User: The target is a catechol 2,3-dioxygenase-like lactoylglutathione lyase family enzyme.

Target sequence: MITNTLQMTLLVEDQEEAKKFYTEKLGFDVVADQSFGAQWRYITVAPQQNNTTVIELVKAETPEQKALIGKQSGGQVLFMFHTDNIMEDYDVLHSRGVQFHSEPQSVPGGKGAGFKDLYGNDLDMFQPD

Starting minibinder: NNNEPLTKTGVAVAYGMLVQEVVLAEDPAVLRRKLDELDEMVSIVNNSPFAEGNAEDFVAGVDDLGPEMRAEIEAKIAALEAQQ

Backbone model:
Amino acid sequence: MITNTLQMTLLVEDQEEAKKFYTEKLGFDVVADQSFGAQWRYITVAPQQNNTTVIELVKAETPEQKALIGKQSGGQVLFMFHTDNIMEDYDVLHSRGVQFHSEPQSVPGGKGAGFKDLYGNDLDMFQPD
Amino acid sequence: NNNEPLTKTGVAVAYGMLVQEVVLAEDPAVLRRKLDELDEMVSIVNNSPFAEGNAEDFVAGVDDLGPEMRAEIEAKIAALEAQQ
């Protein structure tokens, strides 16, 4: 029986640059970061170390993959993150230079705020009621 | 079944999960099981074909990581046990 999402993919131009953004700007943890030989790096990040779903930062290699950098979701939200204090998180992330579409907004079921990662992918954070 | 080929991604995911479990573990018994899992993973990687082929550099990377992770797990076990 399929029980959980184990990992999701973010296509990146440079794994180290993406690692720095997600950890230093968004405050995520590195869950795994191993080099398997000279040319294969497995790196995953998550909002917290113990999260069971991780995001793998996968270096784009083919022209098709490179064309998807920043555009993986076709203009929709790529990832939506839970937050327990959206106003505080907005203040912190915005002060670090994270580009938000607006201040947090009330929506059905809670408050949401949309922002961009380093490549312009659309991300959301949501605080449910 | 050891007859099925491995993938680089499958090995990396398994290793990453082991690393995460080691970081979170507070029980020496859990960590000893992770030593056994690590040893088995390294053995399987060295004795199994890869679907991608030409995986020699990747396998060498696993061989390099194994002893480092083993030492880290053993040090954590020793530290926890010294506290009784």

All structures and binding effects here are predicted by models, not measured in experiments.

The binder's Ala12 sits against target Phe36, Trp40 and Tyr42. If the binder carried Ala12Trp, would its predicted binding get stronger?

Advisor: No, it is predicted to weaken sharply. The design has no reliable placement on the target, so its contacts are unknown. Tryptophan is probably too large for the space among those rings.

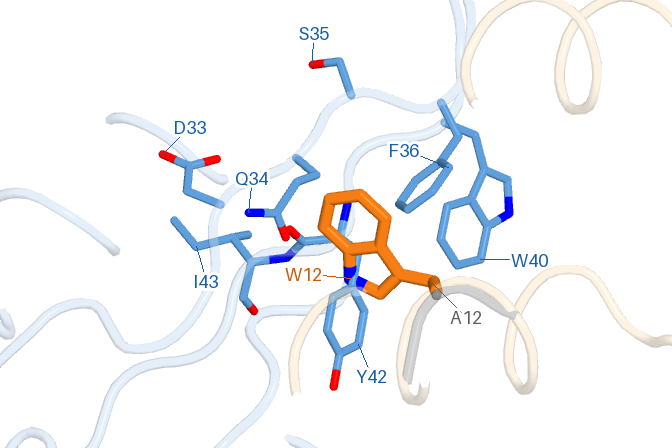
Ala12Trp overlaid on the parent's pose near target Phe36, Trp40 and Tyr42, with the old side chain gray, the new one orange and target residues blue. The close-ups each come from a single predicted structure, whose polar contacts are dashed; some don't hold up in repeat predictions, and the text doesn't count them.

User: Characterise the effect of Ala12Val with Asp57Thr. Ala12 meets those same rings, while binder Asp57 touches target Gly37 and hydrogen-bonds to the backbone of Ala38.

Advisor: Unfavourable: predicted binding suffers greatly, and the pose is uncertain. Valine may crowd the rings, or threonine may lose the hydrogen bond, but the effects cannot be separated.

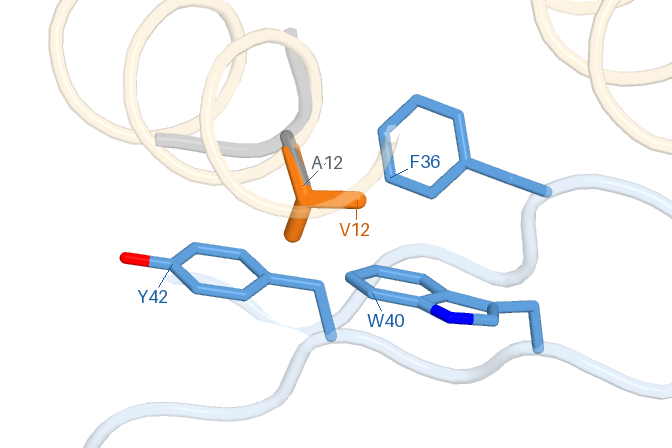
Ala12Val overlaid on the parent's pose, with target Phe36, Trp40 and Tyr42.

User: Binder Gly61 only grazes target Phe36 and Gly37. Does Gly61Gln favour binding or disfavour it?

Advisor: It strongly disfavours it in the prediction, which yields no trustworthy pose. The binder's third helix may pass too close to this target loop to fit a long side chain.

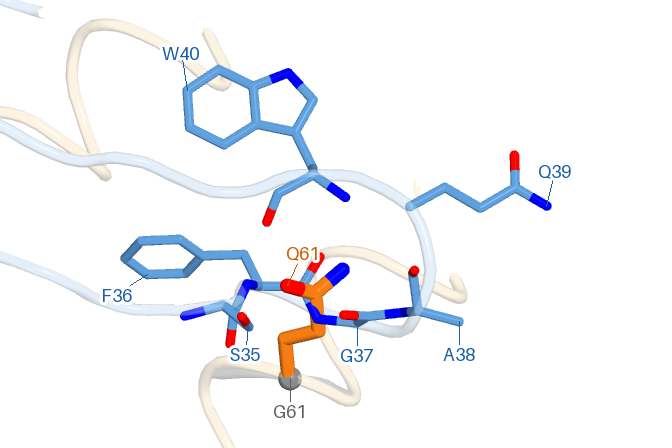
Gly61Gln overlaid on the parent's pose, with target Ser35 through Trp40.

User: Binder Phe58 rests on target Phe36 and Trp40. Does Phe58Met weaken or strengthen the grip?

Advisor: It weakens the predicted grip and leaves the binding geometry in doubt. Flexible methionine is probably a poor substitute for a flat ring against aromatic neighbours.

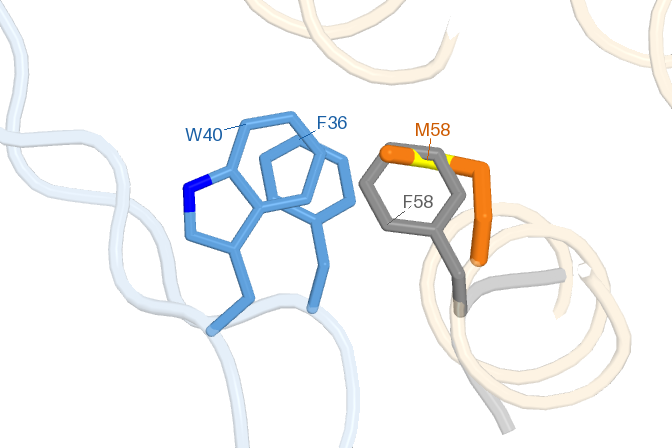
Phe58Met beside target Phe36 and Trp40.

User: Binder Thr9 just brushes target Trp40. With Thr9Arg, would binding get stronger?

Advisor: Yes, it is predicted to get stronger. Arg9 lies against Trp40 and forms a salt bridge with target Glu56, so both its length and its positive charge likely help. The edit joins the parent sequence.

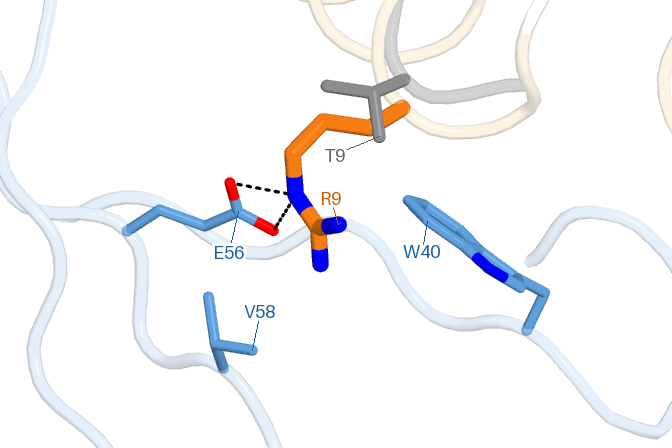
Thr9Arg with target Trp40, Glu56 and Val58.

User: Binder Lys8 contacts target Trp40, and binder Val23 contacts target Gln49. Characterise the effect of Lys8Phe with Val23Thr.

Advisor: Favourable: modelled binding improves. Both positions keep their partners, while binder Arg9 adds packing against target Glu56 and binder Asp57 gains a hydrogen bond to the backbone of target Gln39. Phenylalanine may suit the tryptophan ring, and threonine the polar glutamine, but this design isolates neither. Both are carried forward.

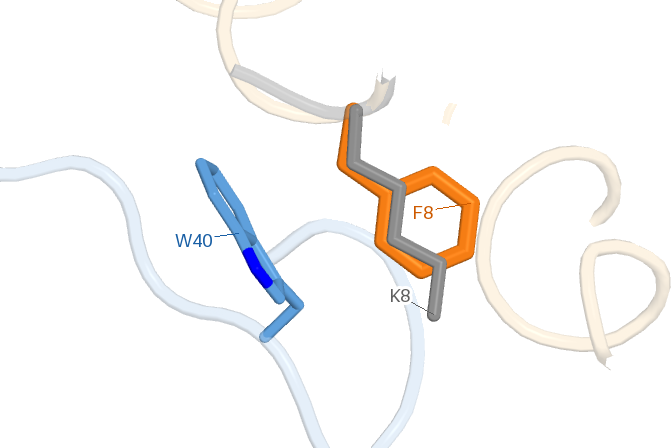
Lys8Phe beside target Trp40.

User: Binder Ala12 still nestles among target Phe36, Trp40 and Tyr42. Does Ala12Tyr favour binding or disfavour it?

Advisor: It heavily disfavours predicted binding. Tyrosine reaches the same rings, and binder Val19 now meets target Ala32. However, binder Arg9 loses its packing on target Trp40 and Glu56, and binder Val13 leaves target Tyr42. Extra bulk here seems to pry neighbouring residues away.

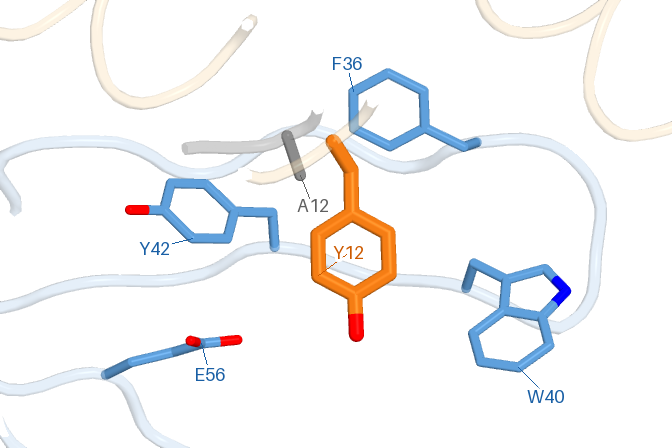
Ala12Tyr with target Phe36, Trp40, Tyr42 and Glu56.

User: Does Phe58Ala, removing the binder ring that lies against target Phe36 and Trp40, weaken or strengthen the grip?

Advisor: It greatly weakens the computed grip. Ala58 makes no lasting target contact. Binder Tyr15 also loses target Phe36, Arg9 its packing on target Glu56, and Asp57 its bond to target Ala38. The ring probably braces the surrounding interface.

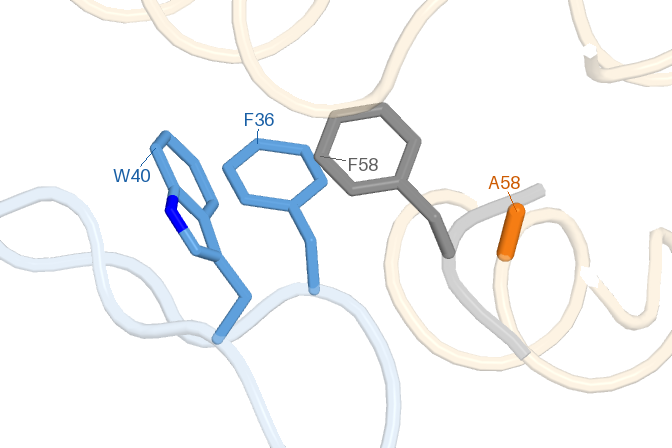
Phe58Ala beside target Phe36 and Trp40.

User: Binder Met17 touches target Leu6, and binder Thr23 touches target Gln49. If the binder carried Met17Ile and Thr23Tyr, would binding get stronger?

Advisor: No, it is expected to weaken instead. Both keep their partners, Tyr23 adds target Asn50, and binder Val19 reaches target Ala32. Binder Gln20 shifts a hydrogen bond from the backbone of target Gln49 to Thr52, while the packing on target Glu56 and the bond to Gln39 disappear. Either edit might be seating the binder less comfortably.

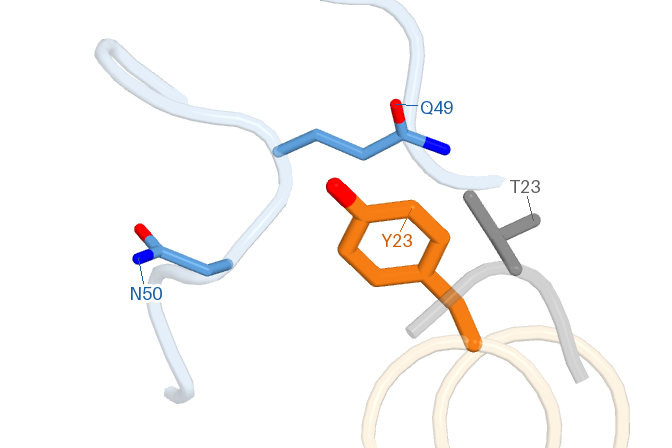
Thr23Tyr with target Gln49 and Asn50.

User: Binder Asn3, in a loop, has no stable target contact, and binder Phe8 leans on target Trp40. Characterise the effect of Asn3Asp with Phe8Lys.

Advisor: Neutral: predicted binding is essentially unaltered. Asp3 stays unengaged and Lys8 still meets Trp40, though the packing on target Glu56 and the bond to Gln39 are lost. This hints that Val23Thr mattered more in the earlier pair, unless Asn3Asp masks a loss. The parent sequence keeps Asn3 and Phe8.

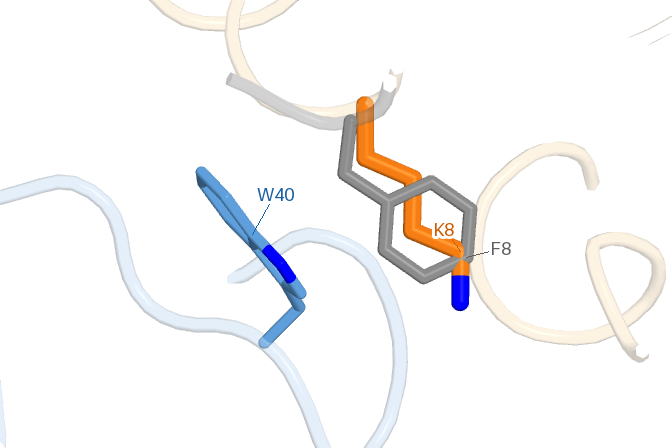
Phe8Lys beside target Trp40.

User: Binder Tyr15 lies against target Gln34 and Phe36. Does Tyr15Phe favour binding or disfavour it?

Advisor: It favours it, by prediction. Phe15 keeps Phe36 and gives up Gln34, so contacts alone do not explain the gain. Perhaps the hydroxyl is costly to bury without a hydrogen-bond partner. Phe15 enters the parent sequence.

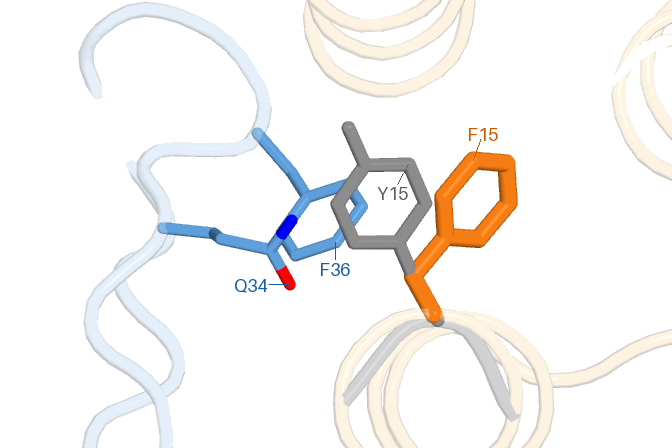
Tyr15Phe with target Gln34 and Phe36.

User: Binder Gln20 contacts target Val31 and hydrogen-bonds to the backbone of Gln49 and Asn51. Does Gln20Thr weaken or strengthen the grip?

Advisor: It severely weakens the modelled grip. Thr20 only skims Val31 and makes neither bond, probably because it is too short to reach the target loop.

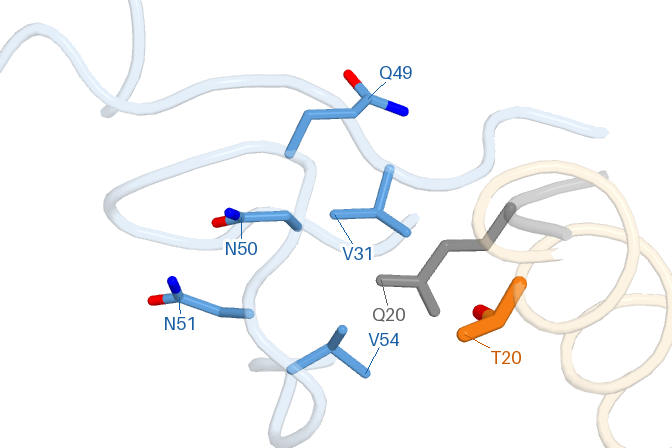
Gln20Thr with target Val31, Gln49, Asn50 and Asn51.

User: Binder Arg9 engages target Trp40 and Glu56, and binder Leu65 rests on target Gln34 and Phe36. With Arg9Met and Leu65Ser, would binding get stronger?

Advisor: No, it is predicted to become far weaker. Met9 has no salt bridge and merely brushes target Gln7, Trp40, Tyr42 and Glu56. Ser65 trades leucine's packing for a hydrogen bond to the backbone of target Ser35, and binder Met17 loses target Leu6. Lost charge pairing and lost nonpolar contact could both contribute.

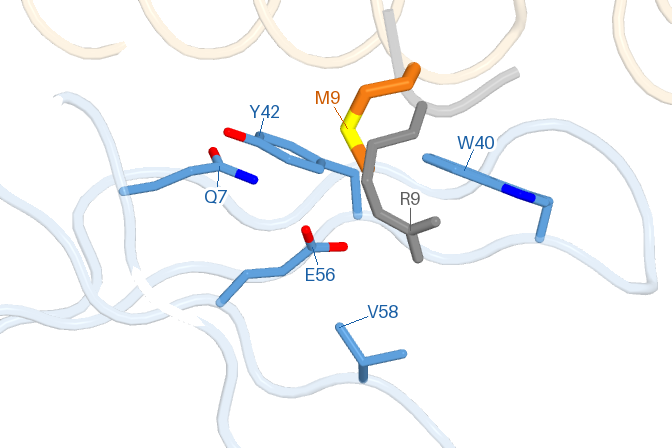
Arg9Met with target Gln7, Trp40, Tyr42 and Glu56.

User: Characterise the effect of Leu65Tyr, changing only that leucine beside target Gln34 and Phe36.

Advisor: Unfavourable: computed binding suffers. Tyr65 holds on to Gln34 but not Phe36, suggesting that a rigid ring fits here less well than branched leucine.

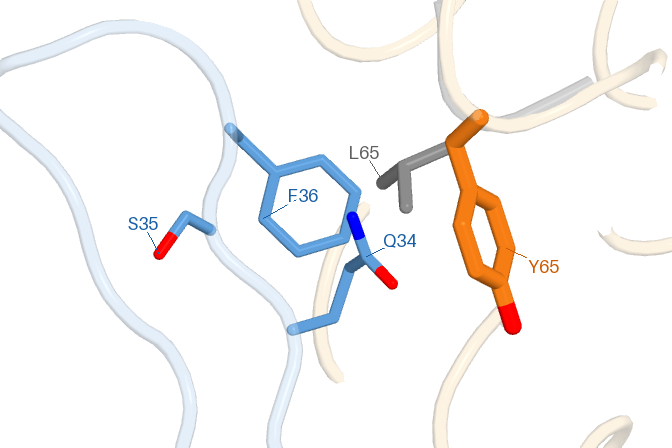
Leu65Tyr with target Gln34, Ser35 and Phe36.

User: Does Leu65Phe, at the same contact with target Gln34 and Phe36, favour binding or disfavour it?

Advisor: It disfavours predicted binding. Phe65 also retains only Gln34, which points to the ring's size or shape more than to tyrosine's hydroxyl.

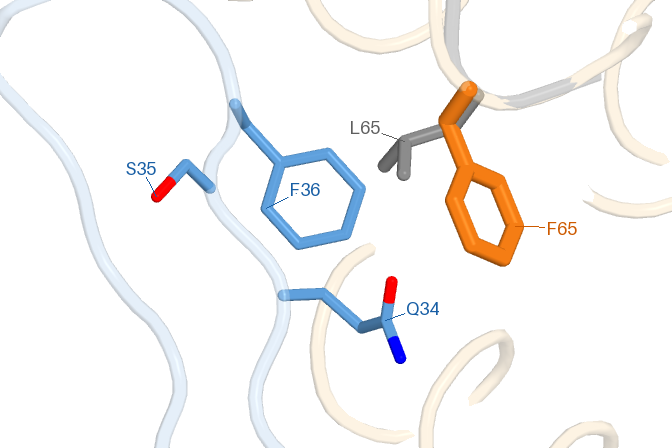
Leu65Phe with target Gln34, Ser35 and Phe36.

User: Does Leu65His, again replacing the leucine on target Gln34 and Phe36, weaken or strengthen the grip?

Advisor: It weakens the predicted grip by a wide margin. Yet His65 touches target Gln34, Ser35 and Phe36 and hydrogen-bonds to the Ser35 backbone. Binder Val19 gains target Ala32, and binder Gln20 swaps its bond from target Gln49 to Thr52. These contacts do not readily explain the drop, though burying a polar ring against Phe36 may be costly.

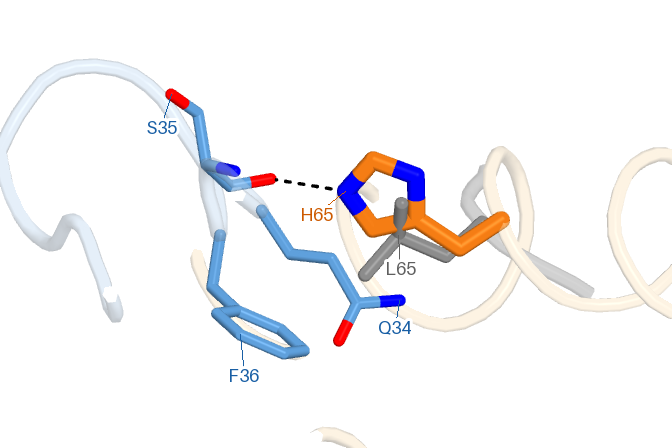
Leu65His with target Gln34, Ser35 and Phe36.

User: Binder Gly61 lightly touches target Ser35, Phe36 and Gly37. If the binder carried Gly61Tyr, would binding get stronger?

Advisor: No, it is expected to weaken greatly. Tyr61 presses on Phe36 and Gly37, but binder Asp57 loses both its contact with target Gly37 and its bond to Ala38. As with glutamine, the added side chain probably obstructs the loop's close approach.

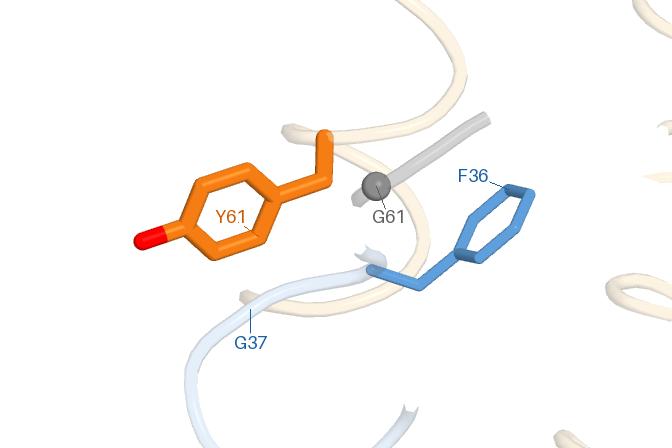
Gly61Tyr with target Phe36 and Gly37.

User: Which design ranks best overall?

Advisor: The one carrying Lys8Phe, Thr9Arg, Tyr15Phe and Val23Thr. It is predicted to bind far better than the start, and its interface is modelled with confidence.

Its sequence: NNNEPLTFRGVAVAFGMLVQEVTLAEDPAVLRRKLDELDEMVSIVNNSPFAEGNAEDFVAGVDDLGPEMRAEIEAKIAALEAQQ

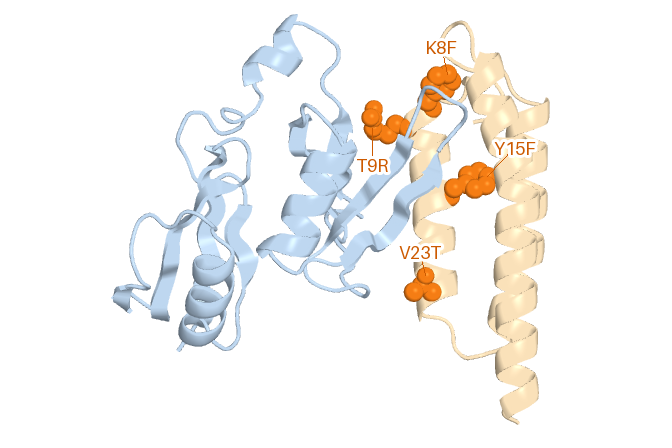
The whole complex, with the target pale blue, the binder pale orange and the side chains that differ from the start as orange spheres.

User: What does this target want from a binder?

Advisor: The predictions favour snug nonpolar packing around target Phe36, Trp40 and Tyr42. On the binder's first helix, that means a small Ala12, flanked by Val13 and by phenylalanine in preference to tyrosine at 15. On the third, it means an aromatic Phe58 and aliphatic Val62 and Leu65, with Gly61 leaving room for the target loop. The two valines are supported by contacts alone.

Around that core, the predictions favour a long, positive Arg9 facing target Glu56, and a Gln20 long enough to reach the backbone of target Gln49 and Asn51. Binder Asp57 bonds to the backbone of target Ala38 and Gln39, and binder Thr23 sits by target Gln49, though neither is varied alone. Position 8 appears to accept lysine or phenylalanine.

They argue against adding bulk at binder positions 12 and 61, removing the ring at 58, shortening Gln20, or placing rings or polar groups at 65, even where such an edit creates new contacts.